# Design review: a minibinder against a Vagococcus DUF1801 protein

The target was a DUF1801 domain-containing protein from Vagococcus.

Target sequence: MDNTKVTLDQNFNNIAKNYTPEIQILDNDTRDLIYSVLPSVIEVIWEKQKTIGYGISPKKMSGHFCYIAFNKEHVTLGFNYGSELEDSTNLLEGVGKLMRHVKIKNQDILSSKPLRELLIYASSYRVTK

Starting binder sequence: MSEDLEFFKNSEPAKTPEEARAALERGKKAYKEADDDDRFFIIFGLAYILGKLADDADALLNQ

In silico complex, binder last:
């Protein structure tokens, strides 16, 4: 999706506004973390599914490396190929064949080095231009 | 996009166990034939229809 940032912000807020202020802050901070890792990241918003995918190309959905799933009690930061990522600090949860996630419940995990390094690694794993 | 992909993009949450079962069976068939892009759409759509996280849907499709 080749949207302007203003449009992307509007679409993000359309989902986020349905949650408590505390969750909205976590949603925004998680989104900011992703952009800080890969400023050129492509953001695709599925408003009905309350999910945001992140990849390196608007034309290649298989090139997505993480996603945000909105929740009333936390932010779900998902990793599309999470089962294949090295996770020495055991951040990843889940039982799927490929997908894993981290539940973002507070600001402490968002500032952690292991999470940032996991995002950096994921951003180049199996994704190509 | 196939008819199956449009179904998953536009479906409402299942109202009966029969609707949930039908969605799962449809998702299993579509998933086998789909490329990676379509597979993620199928997972997210199915998770919405079934009221589960995408990870749970992925596990169900690959059991």
């Amino acid at each position: 999706m080749d949207n302007t940032k203003v449009t992307l912000d509007q679409n993000f807020n359309n989902i986020a506004k349905n949650y408590t202020p505390e969750i909205q802050i976590l949603d925004n901070d998680t989104r900011d973390l992703i952009y800080s890792v890969l400023p050129s990241v492509i953001e695709v918003i599925w408003e009905k599914q309350k999910t945001i995918g992140y990849g390196i190309s608007p034309k290649k959905m298989s090139g997505h490396f993480c996603y945000i799933a909105f929740n009333k009690e936390h932010v779900t930061l998902g990793f599309n190929y999470g089962s294949e990522l090295e996770d020495s600090t055991n951040l990843l949860e889940g039982v799927g064949k490929l997908m894993r996630h981290v539940k973002i419940k507070n600001q402490d995990i968002l500032s952690s080095k292991p999470l940032r390094e996991l995002l950096i690694y994921a951003s180049s794993y199996r994704v190509t231009k | 996009m196939s008819e199956d992909l449009e179904f998953f993009k536009n479906s409402e949450p299942a109202k009966t166990p029969e609707e949930a079962r039908a969605a799962l069976e449809r998702g299993k068939k579509a998933y086998k034939e789909a490329d990676d892009d379509d597979r993620f759409f199928i997972i997210f759509g199915l998770a919405y229809i079934l009221g589960k996280l995408a990870d749970d849907a992925d596990a169900l499709l690959n059991q």

All structures and binding outcomes described here were predicted by computation, and none was measured.

## 1. L53->M

Relative to the starting design, L53->M made the predicted interaction with the target weaker. Binder L53 sat in a loop and had no consistent contact with the target. The methionine variant could not be placed reliably, so the contacts offered no explanation. The starting design was kept.

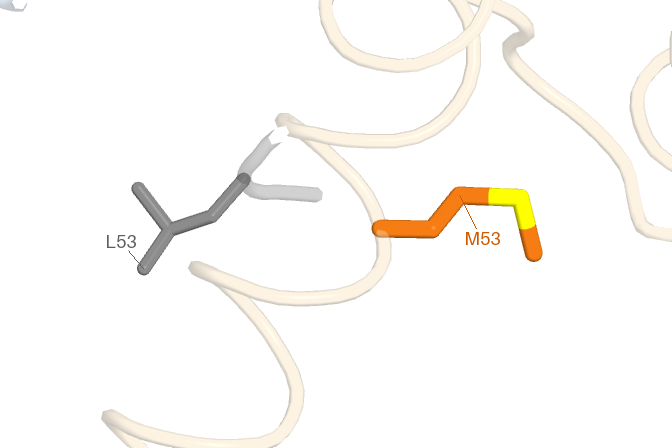
L53->M laid onto the earlier design's pose, with the old side chain gray and the new one orange; target residues, blue in close-ups, are too distant to be drawn here. In every panel, a dashed line is a polar contact in that particular model; the text follows the consensus of the predictions, so the two can differ.

## 2. R21->K

With R21->K, the binder was predicted to hold the target much more tightly. Neither arginine nor lysine at this helix 2 position made a lasting target contact, so the effect was presumably indirect, perhaps through the packing of the binder's own helices.

Elsewhere, binder D55 gained a hydrogen bond to target H101 and a backbone-to-backbone one with target G96. The backbone hydrogen bond to target K48 passed from binder N10 to S11, while binder D36 and D37 stopped packing against target S62 and M61, respectively. R21->K was carried forward.

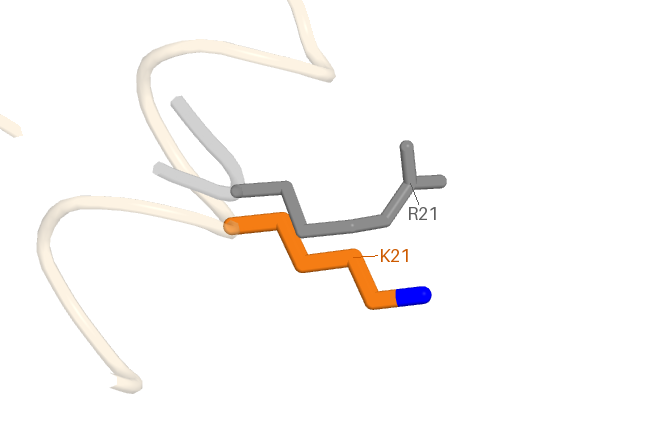
R21->K, with no target residue near enough to be drawn.

## 3. A54->S + D55->E

A54->S + D55->E gave a much worse predicted binder than the best design so far. In helix 4, binder A54 had rested against target M99, whereas the more polar serine only grazed M99 and Y67. Glutamate at 55 kept the hydrogen bond to target H101 and the contact with M99, but lost the backbone bond with G96 and the packing against R100. The longer side chain may have displaced the backbone, although neither substitution was tested alone. Both were dropped.

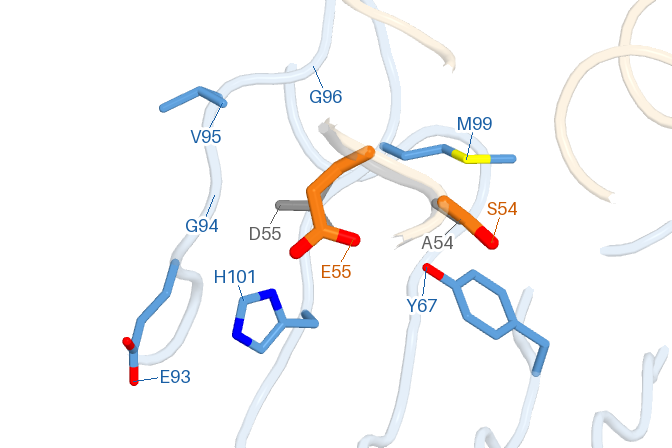
A54->S + D55->E, with target residues including Y67, G96, M99 and H101.

## 4. D55->N

Introducing D55->N lowered predicted binding to the target. Asparagine retained the bonds with target G96 and H101 and the contact with M99, and binder N10 regained its backbone bond to target K48. Packing against target R100, however, disappeared. Since asparagine is close to aspartate in shape but neutral, the negative charge may have been useful near that arginine. D55 was retained.

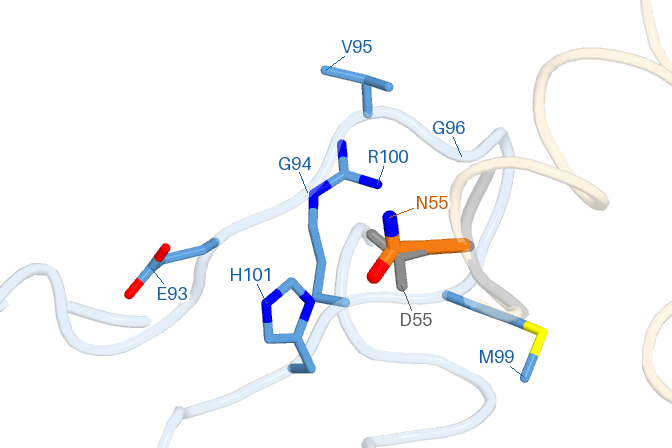
D55->N, with target residues including G96, M99, R100 and H101.

## 5. L53->M

Relative to the best design so far, which now carried K21, L53->M made the modelled interaction neither clearly stronger nor clearly weaker. The binder's leucine had only brushed target H101, while methionine lay against both T76 and H101, to no evident benefit. The same substitution had hurt in design 1, which suggested that its effect depended on the rest of the binder. It was not adopted.

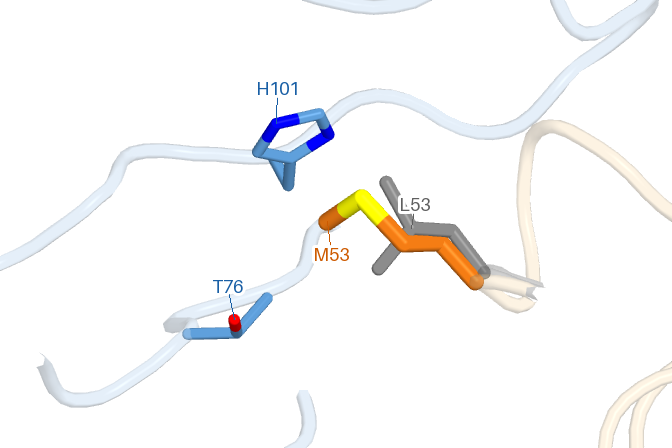
L53->M beside target T76 and H101.

## 6. S11->A

With S11->A, the binder appeared in the prediction to bind about as tightly as before. Binder S11, in the loop after helix 1, had made a backbone hydrogen bond to target K48, which alanine touched only lightly. Meanwhile, binder A54 gained packing against target Y67, possibly offsetting the lost bond. The best design so far was unchanged.

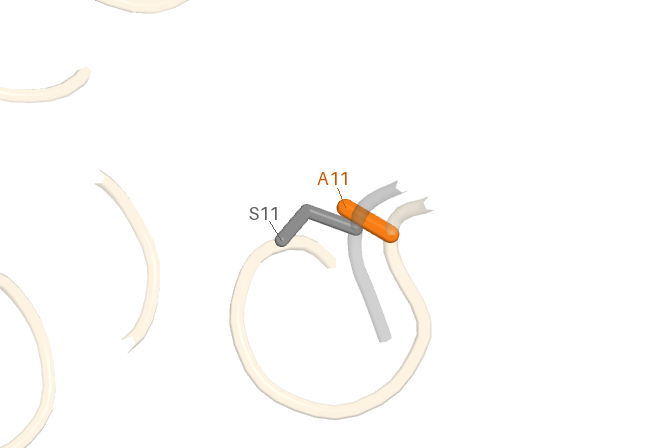
S11->A, with no target residue near enough to be drawn.

## 7. D58->W

D58->W produced a far worse binder in the prediction. From helix 4, binder D58 had nestled against target G96, K97 and M99 and hydrogen-bonded to the backbone of K97, L98 and M99. A small carboxylate is well suited to accepting bonds from successive backbone NH groups in a loop, which a bulky indole cannot do. That probably accounted for the loss, though the variant had no dependable bound structure to inspect. D58 stayed.

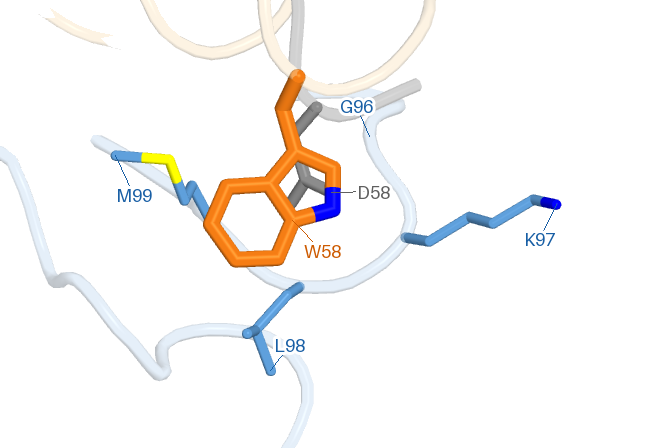
D58->W beside target G96, K97, L98 and M99.

## 8. F40->Q + I43->E

Introducing F40->Q + I43->E sharply lowered predicted binding. On helix 3, binder F40 had lain against target M61, S62, N80, Y81 and M99, and binder I43 had also covered M99. The variant's position on the target was uncertain. Exchanging two hydrophobic side chains for an amide and an acid probably left the target's methionines without suitable partners, but the share of each substitution could not be separated. Neither was kept.

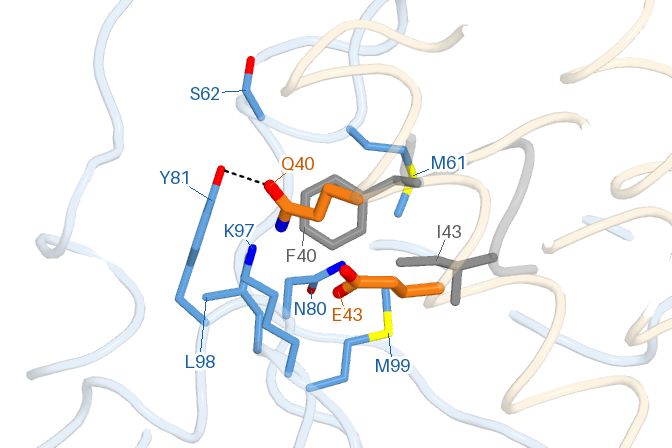
F40->Q + I43->E, with target residues including M61, S62, N80, Y81 and M99.

## 9. A54->F

Compared with the best design so far, A54->F made the computed interaction much weaker. The methyl group of binder A54 had sat directly against target M99, and no trustworthy complex emerged with phenylalanine in its place. The likeliest reading was that the space beside target M99 and Y67 could not hold an aromatic ring. Alanine was retained.

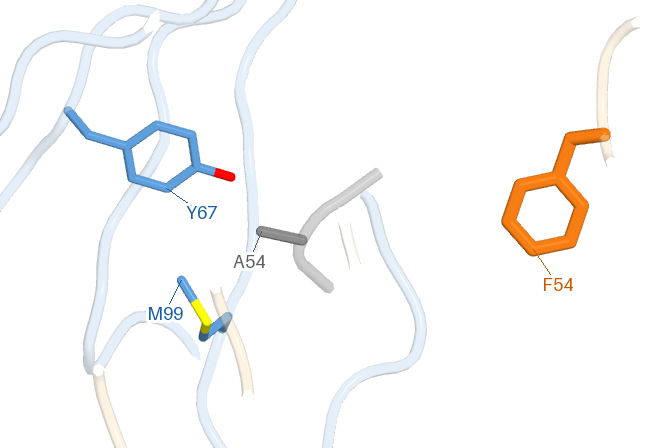
A54->F laid onto the earlier design's pose, beside target Y67 and M99.

## 10. F44->Q + A54->V

With F44->Q + A54->V, the binder was expected to bind far less tightly. Binder F44, on helix 3, had contacted target T51, M61, Y67 and M99, with binder A54 also meeting M99. The variant could not be positioned with confidence. Glutamine may have suited that largely hydrophobic patch poorly, and branched valine may have crowded the interface or strained helix 4. Either or both could have been responsible, and the pair was discarded.

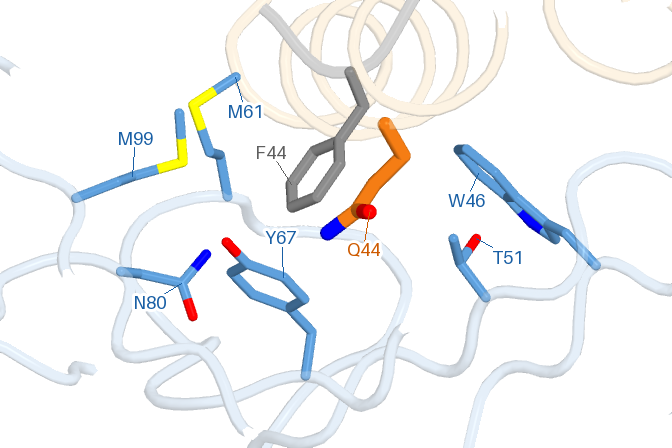
F44->Q among target W46, T51, M61, Y67, N80 and M99.

## 11. S11->G + L53->D

S11->G + L53->D yielded a better predicted binder. Both positions lay in binder loops. Glycine preserved the backbone hydrogen bond to target K48, and aspartate lightly touched target T76 and H101, where leucine had brushed only H101. Binder A54 gained packing against target Y67, but it had done so in design 6 without a net benefit.

These small shifts did not clearly explain the gain. Glycine may have eased the loop's conformation, or aspartate may have suited a position with little target contact better than leucine. Both substitutions were carried forward alongside K21, with neither credited alone.

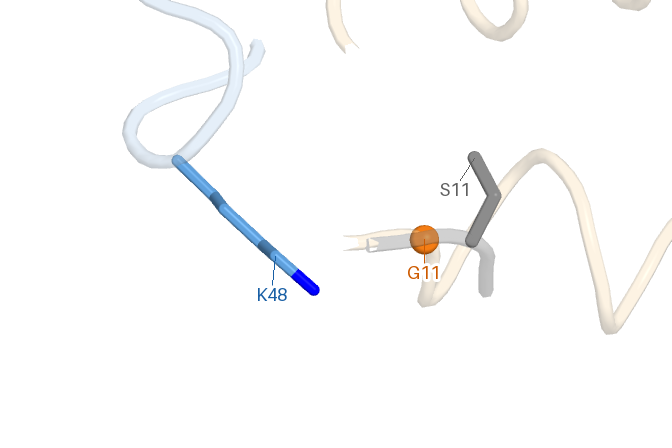
S11->G beside target K48.

## 12. F41->M

Introducing F41->M left predicted binding essentially intact. Binder F41, on helix 3, had leaned on target W46 and M61, and methionine reached the same two residues. A flexible hydrophobic side chain thus seemed able to stand in for the aromatic ring here. With no gain from the substitution, F41 remained.

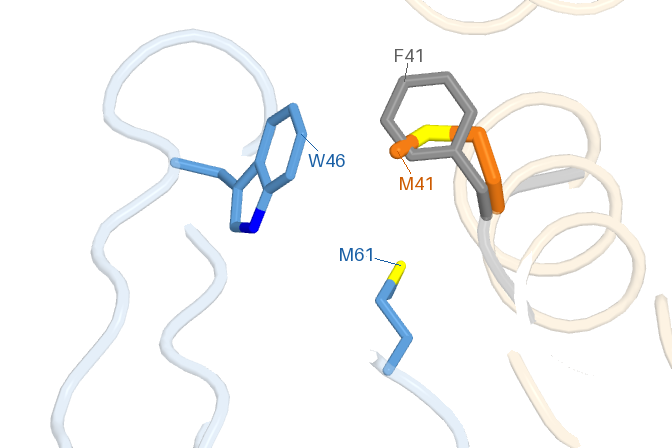
F41->M beside target W46 and M61.

## 13. Y48->R

Relative to the best design so far, Y48->R weakened the predicted interaction. Like tyrosine, arginine at this helix 3 position lay against target K48 and Q49 and hydrogen-bonded to the K48 backbone. The losses came elsewhere, in the hydrogen bonds from binder G11 to target K48 and from binder D37 to the target S62 side chain. A positive charge next to the target's lysine may have unsettled the fit. Y48 was kept.

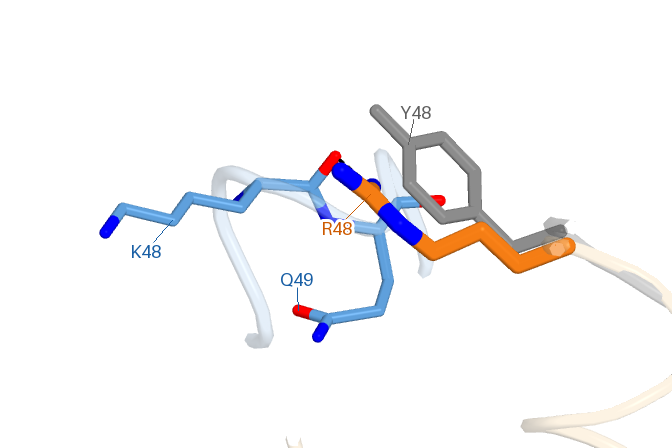
Binder Y48->R beside target K48 and Q49.

## 14. D38->T + D53->M

With D38->T + D53->M, the binder was modelled as binding much less tightly. Binder D38, on helix 3, had made no persistent target contact, and binder D53 had only skimmed target T76 and H101. The variant had no reliable placement, and those sparse contacts did not explain so large a loss. Methionine at 53 had been harmful once and neutral once, and D38->T was never tried alone, so the cause stayed unresolved. Both aspartates were retained.

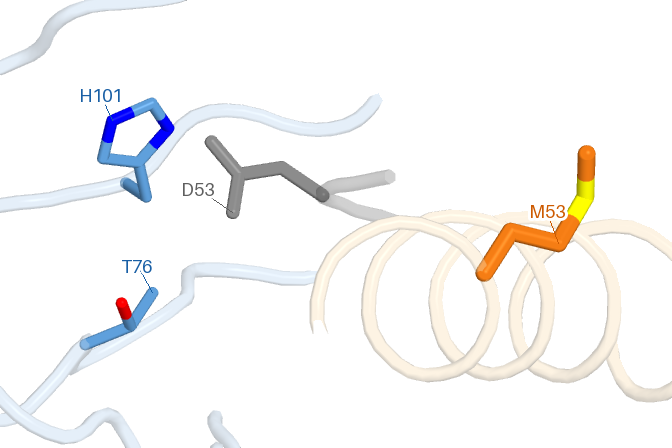
D53->M laid onto the earlier design's pose, beside target T76 and H101.

## 15. D58->Y

D58->Y made for a far worse predicted binder. As with tryptophan in design 7, no credible bound arrangement was found. Tyrosine has a hydroxyl, but it sits at the end of a large ring and probably could not reproduce the bonds from binder D58 to the backbone of target K97, L98 and M99. The aspartate again stayed.

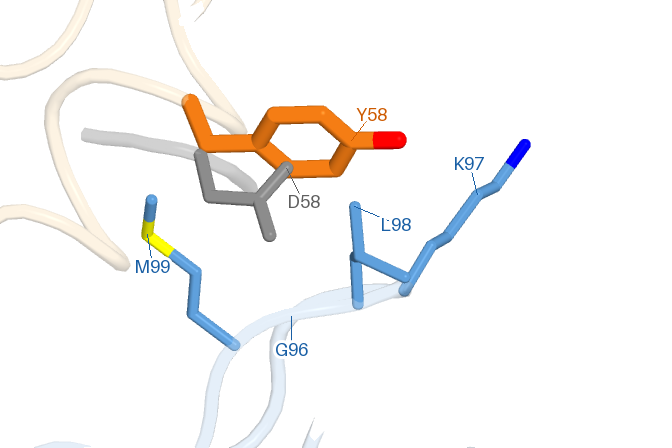
D58->Y beside target G96, K97, L98 and M99.

## 16. D37->W

Introducing D37->W greatly reduced computed binding. Binder D37, on helix 3, had formed a salt bridge with target K60 and hydrogen bonds to the backbone of M61 and S62 and to the S62 side chain. Tryptophan traded these for packing against target V44, M61 and H64.

The rest of the interface also shifted. Binder F8 gained a backbone bond to target Q49 and binder F44 reached target W46, while binder G11, F40 and F41 lost their contacts with target K48, S62 and M61, respectively. The new packing apparently could not replace the polar anchor, and D37 was kept.

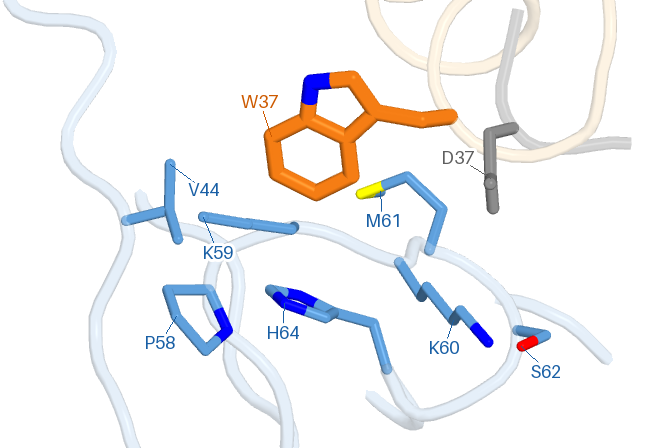
D37->W, with target residues including V44, K60, M61, S62 and H64.

## 17. F44->A

Against the best design so far, F44->A made the modelled interaction weaker. The binder's ring had spanned target T51, M61, Y67 and M99, whereas alanine kept no regular contact with the target. This single substitution supported what design 10 could only suggest, that hydrophobic bulk at position 44 helped to cover the patch. F44 was retained.

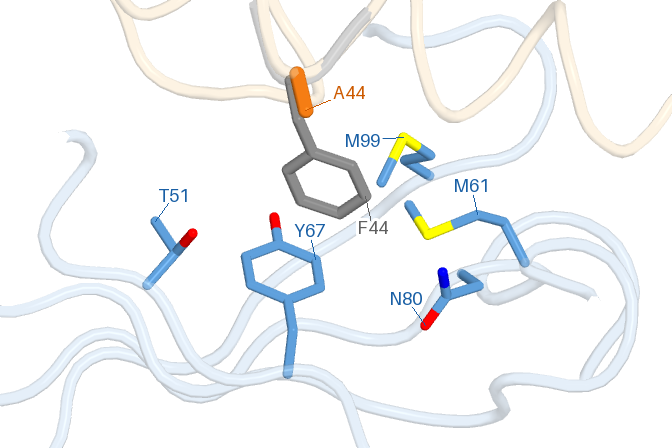
F44->A among target T51, M61, Y67, N80 and M99.

## 18. E12->D

With E12->D, the binder was predicted to bind about as tightly. Glutamate and aspartate at this binder loop position both formed a salt bridge with target K48. The flexibility of the loop and of the lysine probably absorbed the loss of one methylene group. The substitution was not carried forward.

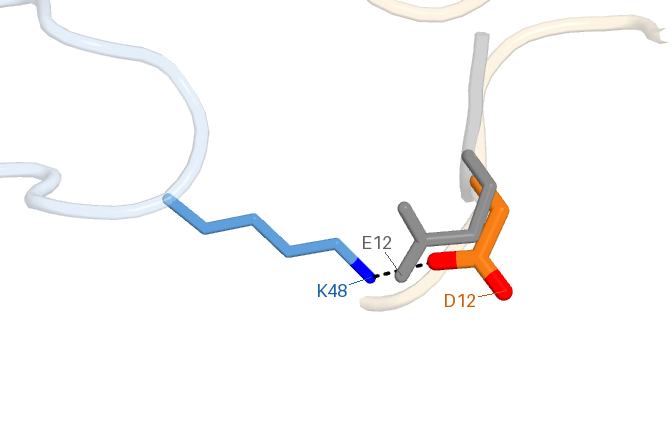
E12->D beside target K48.

## 19. K9->E

K9->E brought no appreciable change in predicted binding. Binder K9, in helix 1, had made a backbone hydrogen bond to target Q49, and glutamate kept it while adding one to target K48. Because these bonds ran through the backbone, the side chain's charge seemed to matter little. K9 remained.

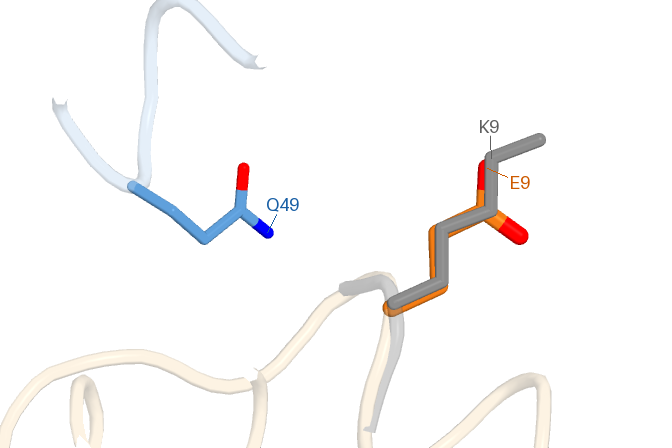
K9->E beside target Q49.

## The best design and what the predictions favored

The best design overall was design 11, which carried R21->K + S11->G + L53->D. It was predicted to bind far better than the starting design, and its interface was modelled with confidence.

Final binder sequence: MSEDLEFFKNGEPAKTPEEAKAALERGKKAYKEADDDDRFFIIFGLAYILGKDADDADALLNQ

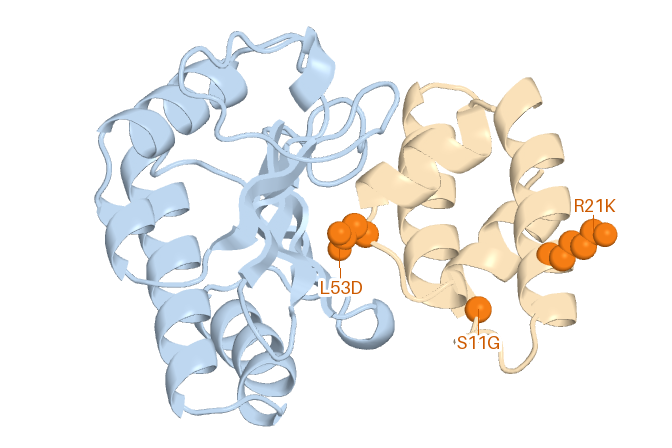
The whole final complex, with the target pale blue, the binder pale orange and the side chains that differ from the start shown as orange spheres.

The predictions favored a hydrophobic center over target M61, Y67 and M99, supplied by binder F40, I43, F44 and A54. Position 44 did best with its large ring and position 54 with a small alanine. Polar replacements in this center fared badly, although they were tested only within pairs of substitutions. Binder position 41 accepted either phenylalanine or methionine against target W46 and M61.

Around that center, the predictions favored three binder aspartates that gripped target loops: D37 at target K60 to S62, D55 at target V95 and G96 and the nearby H101, and D58 at the backbone of target K97 to M99. No replacement tried at these positions matched them. Target K48 and Q49 were served by backbone hydrogen bonds from binder positions 9 to 11, an acid of either length at 12, and tyrosine at 48.

The predicted gains came from outside these side-chain anchors, through K21 and the pairing of G11 with D53, for reasons the contacts left uncertain. On this evidence, the binder substitutions to avoid were aromatic residues at 37, 54 or 58, asparagine at 55, loss of hydrophobic bulk from the center, and arginine at 48 facing the target's lysine.